# Substitutions in a minibinder against a catalase-related peroxidase

The surface covered by the starting binder centred on a largely nonpolar helix of the target, a catalase-related peroxidase from Pseudomonadota, and extended onto neighbouring polar loops. The binder was a helical miniprotein of 66 residues. All structures and binding outcomes described here were predicted, and none was measured.

Target sequence: MLNKVALATSLAIMSTPNLAQEQRSPAQNLDTFEKLFGVTEGKRRNHTKGFCFEGEFKPTDSTVNQLSNSPIFSGTSKVYGRVSHKGGKANPADNQPGHYGLAFQITTADNQIHMMSMNTEHFFPTSTVADFMAFLAAQAEGPEATKAFVKDHPEIQEYKKYHSALSSELHPYEGATYNSINTFYLVNDQGKKTPVRWSFVPSGEHGIVKTPQADFFLDNMQANIKNGGVSWDMVLTLANQDDDILNPHIKWSDDNQKITVARLTVNKAVAESEGICANMNFDPMAISQGFAPSEDPMLAARSAVYAVGLGRRLSEQ

Starting binder sequence: MTKVEQYFKLLAEAFKSPEYQETMALFENATDEEEAAFFEEDGFEILLDQLYDIQHETGVTQWDVV

Each design was compared with the parent sequence, meaning the best sequence obtained up to that point.

## p.Thr31Glu

Binder Thr31, in a loop, lay just within reach of target Gln21. With glutamate there, computed binding went down. The design could not be placed reliably on the target and was dropped. So marginal a contact did not explain the loss.

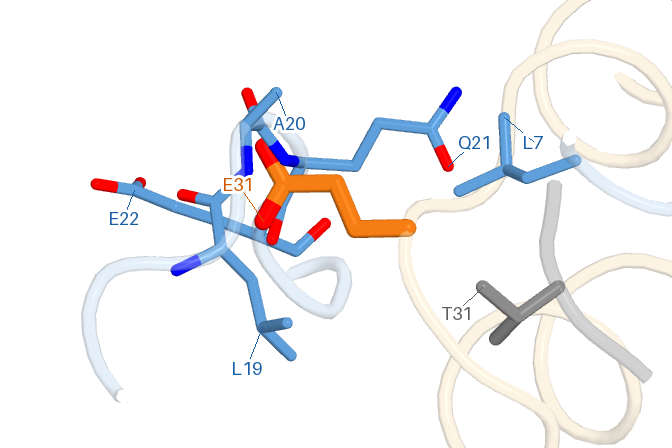
p.Thr31Glu overlaid on the parent pose, with the old side chain gray, the new one orange and target residues, including Ala20 and Gln21, blue. The close-ups each come from a single predicted structure, whose polar contacts are dashed; the text counts only contacts that most of the models share.

## p.Phe27Asn and p.Asn29Ser

Binder Phe27 in helix 2 had no consistent partner, and binder Asn29, in a loop, grazed target Gln21. The calculation disfavored the pair, which was discarded. No dependable binding mode emerged. Losing the aromatic ring may have loosened the binder's own packing, although neither substitution was tested alone.

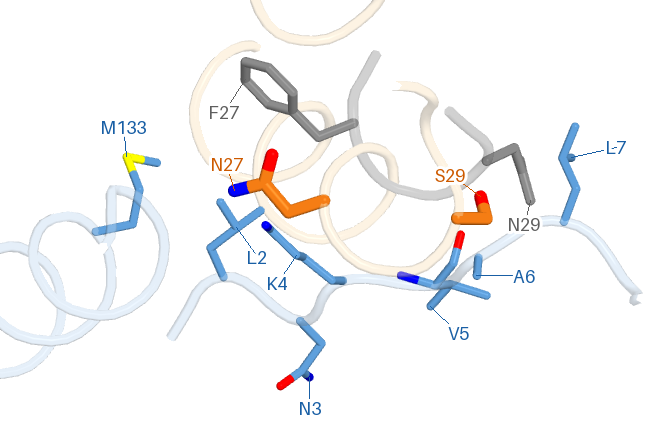
p.Phe27Asn and p.Asn29Ser overlaid on the parent pose, with target Leu2 to Leu7 and Met133.

## p.Phe15Met

Phe15, in binder helix 1, rested against target Leu136, Ala137 and Ala140. Methionine was predicted to be deleterious, so phenylalanine stayed. The binder's placement became uncertain, perhaps because a flexible chain covered this nonpolar patch less well than a rigid ring.

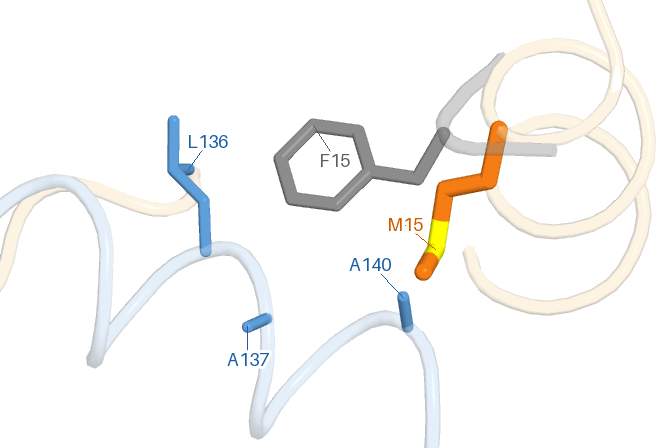
p.Phe15Met overlaid on the parent pose, with target Leu136, Ala137 and Ala140.

## p.Ala30Gln

Binder loop residue Ala30 made only glancing contact with target Gln21. By the model, the glutamine design was less likely to bind, and it was set aside. It gave no reliable complex, and the contacts offered no clear reason.

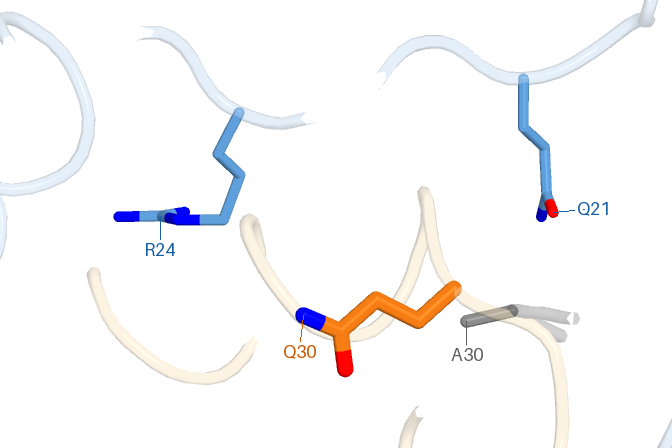
p.Ala30Gln overlaid on the parent pose, with target Gln21 and Arg24.

## p.Asp42Gly

Asp42, in the loop before binder helix 4, had no persistent contact with the target. Predicted affinity rose with glycine, which entered the parent sequence.

Gly42 merely brushed target Asn29 and Ala301, but the binder shifted. Its Glu41 backbone hydrogen-bonded to target Asn29, while its Gln50 and Tyr52 packed against target Phe37 and Glu121, respectively. Glycine's backbone freedom may have allowed this repositioning.

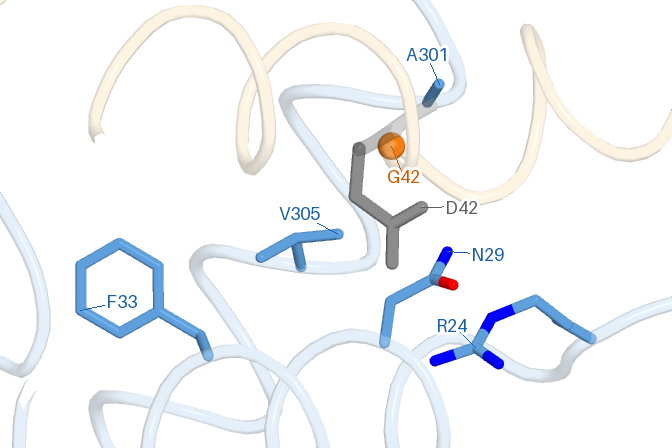
p.Asp42Gly with target Asn29, Phe33, Ala301 and Val305.

## p.Phe8Leu and p.Leu26Glu

Binder Phe8 in helix 1 lay against target Gln139, Gly142, Pro143 and Thr146, whereas binder Leu26 in helix 2 skimmed target Arg24. Computed binding dropped sharply, and neither substitution was kept. No convincing pose remained. Reduced coverage around target Pro143, the added charge, or both could have been responsible.

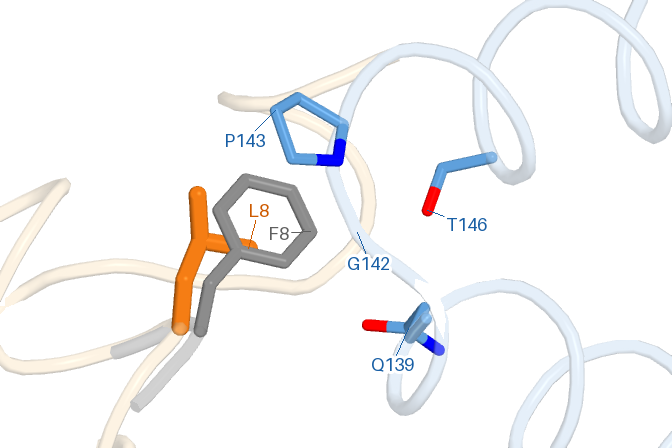
p.Phe8Leu overlaid on the parent pose, with target Gln139, Gly142, Pro143 and Thr146.

## p.Glu19Asp

Glu19, in binder helix 2, leaned on target Lys35 and Leu36. Aspartate was disfavored by the calculation and was not retained. The binding mode was unresolved. Because the charge was conserved, shorter reach or aspartate's poorer helix propensity was a plausible cause.

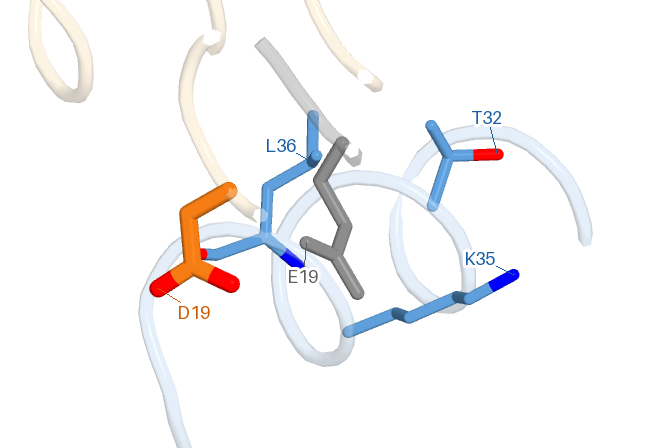
p.Glu19Asp with target Thr32, Lys35 and Leu36.

## p.Tyr20Phe and p.Phe39Tyr

Binder Tyr20 in helix 2 lightly contacted target Leu36 and Leu136, and binder Phe39 in helix 3 sat against target Val129. Together the substitutions were predicted to be strongly beneficial, and both were carried forward.

In a shifted pose, binder Phe20 packed against target Met133, Leu136 and Ala137, and binder Tyr39 against target Phe124 and Met298. Binder Lys16 gained a salt bridge to target Glu141, although helix 1 lost some other packing. Removing a hydroxyl probably suited the nonpolar target helix, but the gain could not be assigned to either substitution.

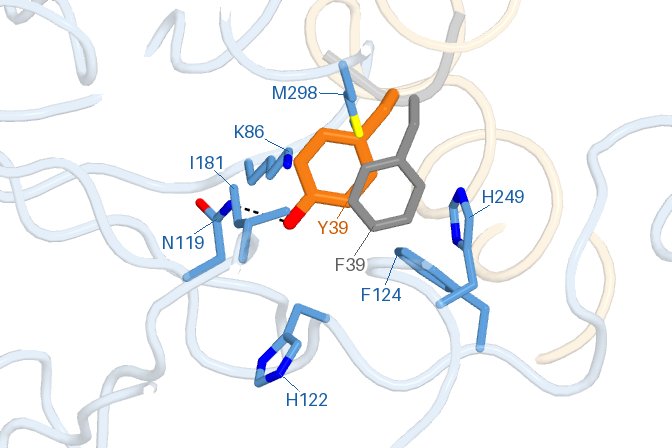
p.Phe39Tyr with target Phe124, His249 and Met298, the parent binder overlaid on the new pose.

## p.Glu41Ser

Glu41, in binder helix 3, scarcely reached target Leu30 and Val305. Computed binding went up with serine, and this design became the parent sequence. Binder Ser41 settled against target Asn29 and Phe33, and binder Tyr39 gained a hydrogen bond to target His249. A small, uncharged residue may have permitted a closer fit.

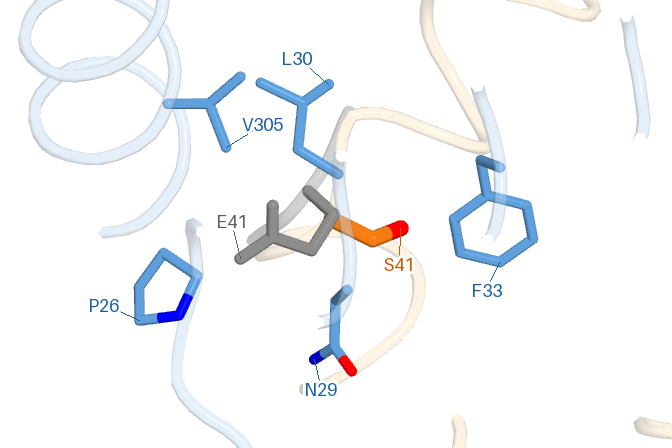
p.Glu41Ser with target Asn29, Leu30, Phe33 and Val305, the parent binder overlaid on the new pose.

## p.Tyr52Lys

Tyr52, in binder helix 4, contacted target Lys86, His99 and Glu121, hydrogen-bonding to the last. Predicted affinity fell steeply, so tyrosine was retained.

Binder Lys52 still touched target His99 and formed a salt bridge with target Glu121, but no longer met target Lys86. The hydrogen bond from binder Tyr39 also disappeared. The charge pair apparently could not replace a ring that supplied both packing and a hydrogen bond.

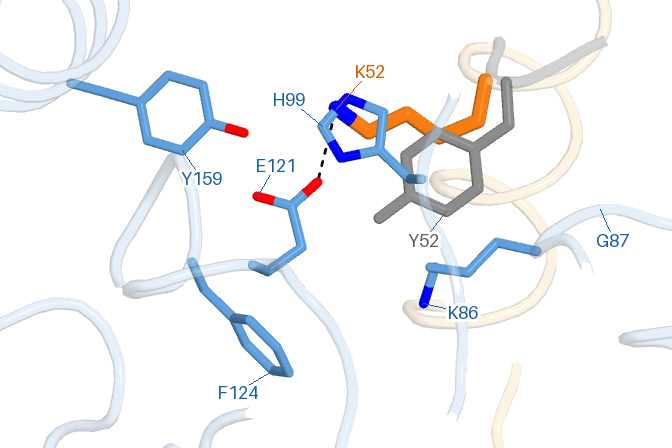
p.Tyr52Lys with target Lys86, His99 and Glu121.

## p.Ser41Phe

Binder Ser41 adjoined target Asn29 and Phe33. The calculation strongly disfavored phenylalanine, and the parent sequence stood. The ring reached target Leu30, Phe33 and Val305, but the binder moved, losing its Lys16 salt bridge and its Glu19 contact with target Leu36. The extra bulk probably displaced the binder, at a cost that restored helix 1 packing did not offset.

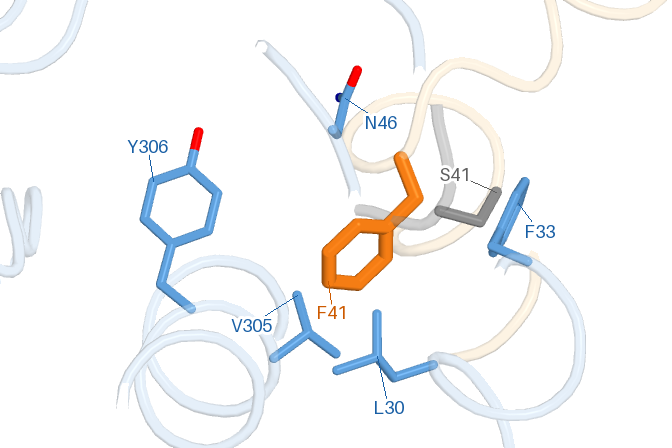
p.Ser41Phe with target Leu30, Phe33 and Val305, the parent binder overlaid on the new pose.

## p.Asp49Pro and p.Gln55Ile

In binder helix 4, Asp49 lay against target Gly87 and Gly88, and binder Gln55 hydrogen-bonded to target His99. The model rated this design much less likely to bind, and it was dropped. No trustworthy complex was obtained. Proline may have distorted the helix, and the isoleucine side chain could not hydrogen-bond, but these effects were not separated.

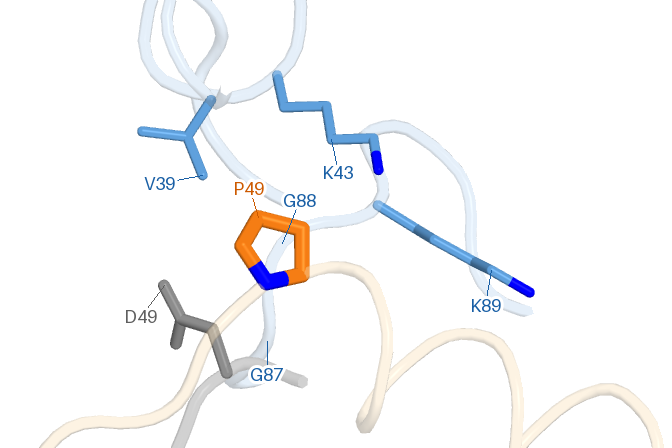
p.Asp49Pro overlaid on the parent pose, with target Gly87, Gly88 and Lys89.

## p.Phe15His and p.Trp63Glu

Binder Phe15 touched target Leu136, while Trp63, in the binder's terminal loop, nestled among target Pro125, Phe135, Ile156, Tyr159, Lys160 and His163. The pair was predicted to be severely deleterious and was rejected. The binder had no well-defined placement. Both substitutions put polar groups against largely nonpolar surfaces, so either could have contributed.

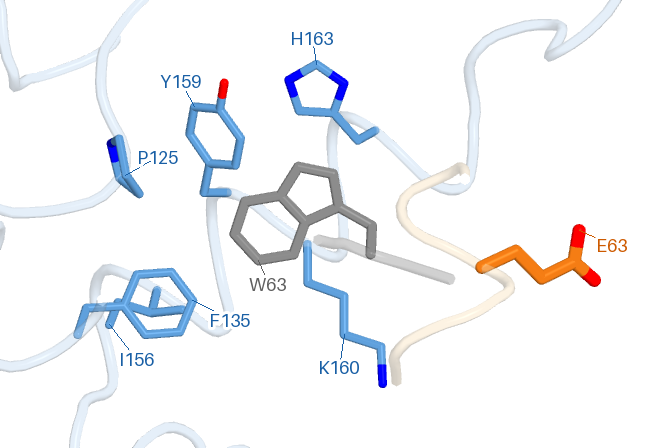
p.Trp63Glu overlaid on the parent pose, with target Pro125, Phe135, Ile156, Tyr159, Lys160 and His163.

## p.Ser41Glu and p.Ile46Thr

Binder Ser41 contacted target Asn29 and Phe33, and Ile46 in binder helix 4 packed against target Phe37. Computed binding went down markedly, leaving the parent sequence unchanged.

The restored Glu41 found no stable partner, binder Thr46 only grazed target Phe37, and the shifted binder lost its Lys16 salt bridge. Reversing the earlier serine substitution probably contributed, as may the smaller, more polar threonine.

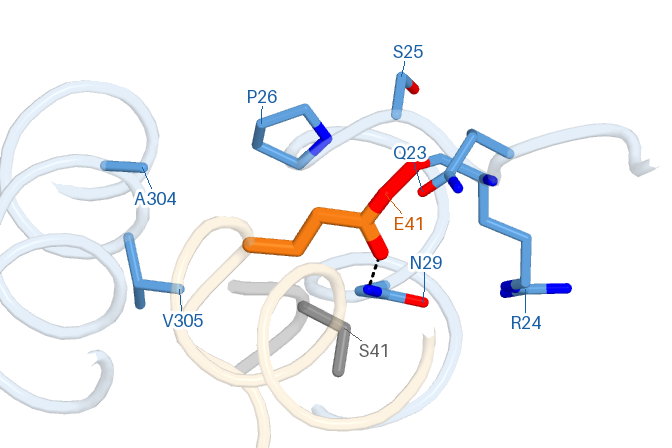
p.Ser41Glu with target Arg24, Pro26, Asn29 and Val305.

## p.Phe15Asn

Binder Phe15 still rested on target Leu136. Asparagine caused a large fall in predicted affinity and was not kept. The model found no reliable pose. Taken with the methionine design, and less directly the histidine one, this suggested a preference for a large nonpolar ring.

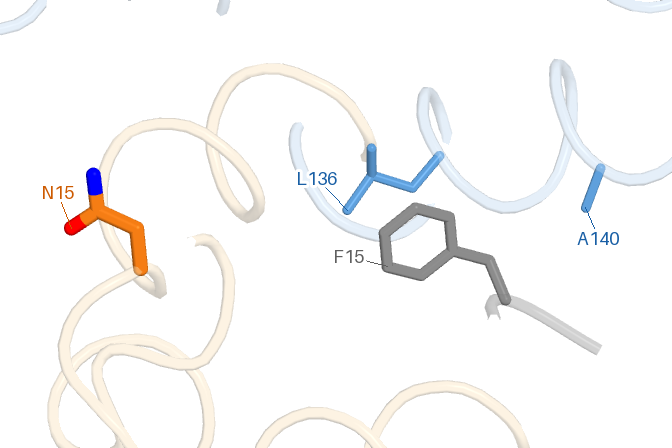
p.Phe15Asn overlaid on the parent pose, with target Leu136 and Ala140.

## p.Leu26Val and p.Phe27Met

In binder helix 2, Leu26 lacked a regular partner, while Phe27 now lay against target Phe33 and Met133. The calculation favored the pair, and both were retained.

Binder Val26 engaged target Arg24, Asn29 and Phe33, and binder Met27 kept the ring's partners while adding target Val129. Binder Glu34 gained a hydrogen bond to target Asn29, and binder Thr23 exchanged target Phe37 for Phe33. Less bulky but still nonpolar side chains may have fitted better, though their separate contributions were unknown.

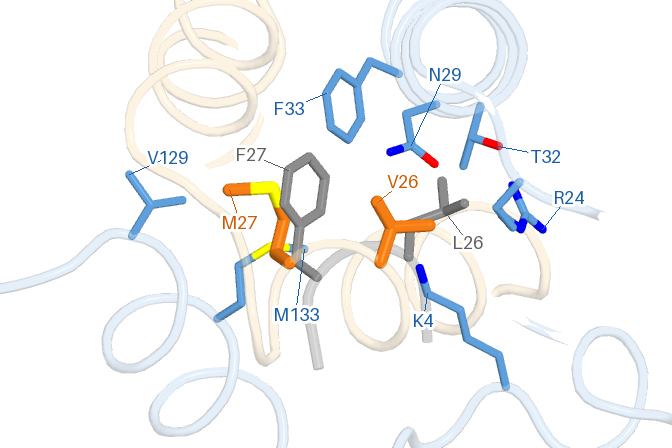
p.Leu26Val and p.Phe27Met with target Arg24, Asn29, Phe33, Val129 and Met133.

## The resulting sequence

The best design overall combined p.Tyr20Phe, p.Leu26Val, p.Phe27Met, p.Phe39Tyr, p.Glu41Ser and p.Asp42Gly. By the model, it was far more likely to bind than the starting sequence, and its interface was predicted with confidence.

Final binder sequence: MTKVEQYFKLLAEAFKSPEFQETMAVMENATDEEEAAFYESGGFEILLDQLYDIQHETGVTQWDVV

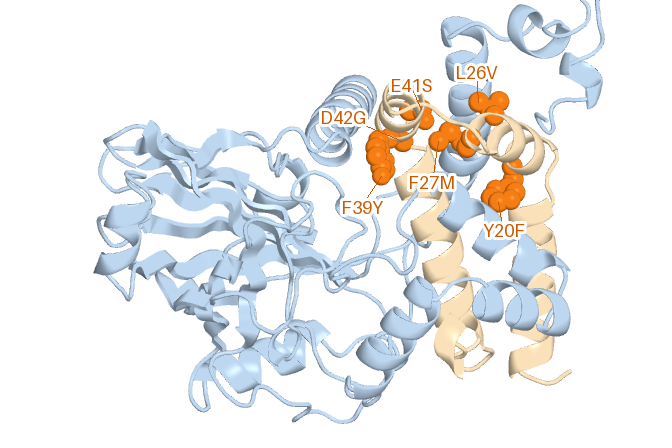
The whole final complex, with the target pale blue, the binder pale orange and side chains differing from the start as orange spheres.

## What the predictions favored at this surface

The predictions favored nonpolar coverage of the target helix around Met133 and Leu136, supplied by binder Phe15, Phe20, Met27 and Leu47, with binder Val26 extending it to target Phe33. Aromatic residues with a hydroxyl suited more polar sites: binder Tyr52 at target Glu121, and binder Tyr39 at target His249. Binder Phe8, Ile46 and Trp63 provided further hydrophobic packing.

Single substitutions gave the clearest evidence, supporting phenylalanine at binder position 15, glutamate over aspartate at 19, a small uncharged residue at 41, glycine at 42 and tyrosine at 52. The other preferences rested on contacts or paired substitutions.

The calculations argued against bulk or negative charge at binder position 41, against trading Tyr52 for a salt bridge, and against longer polar residues at 30 and 31. With less certainty, they also disfavored proline within helix 4 and polar replacements for Ile46 or Trp63.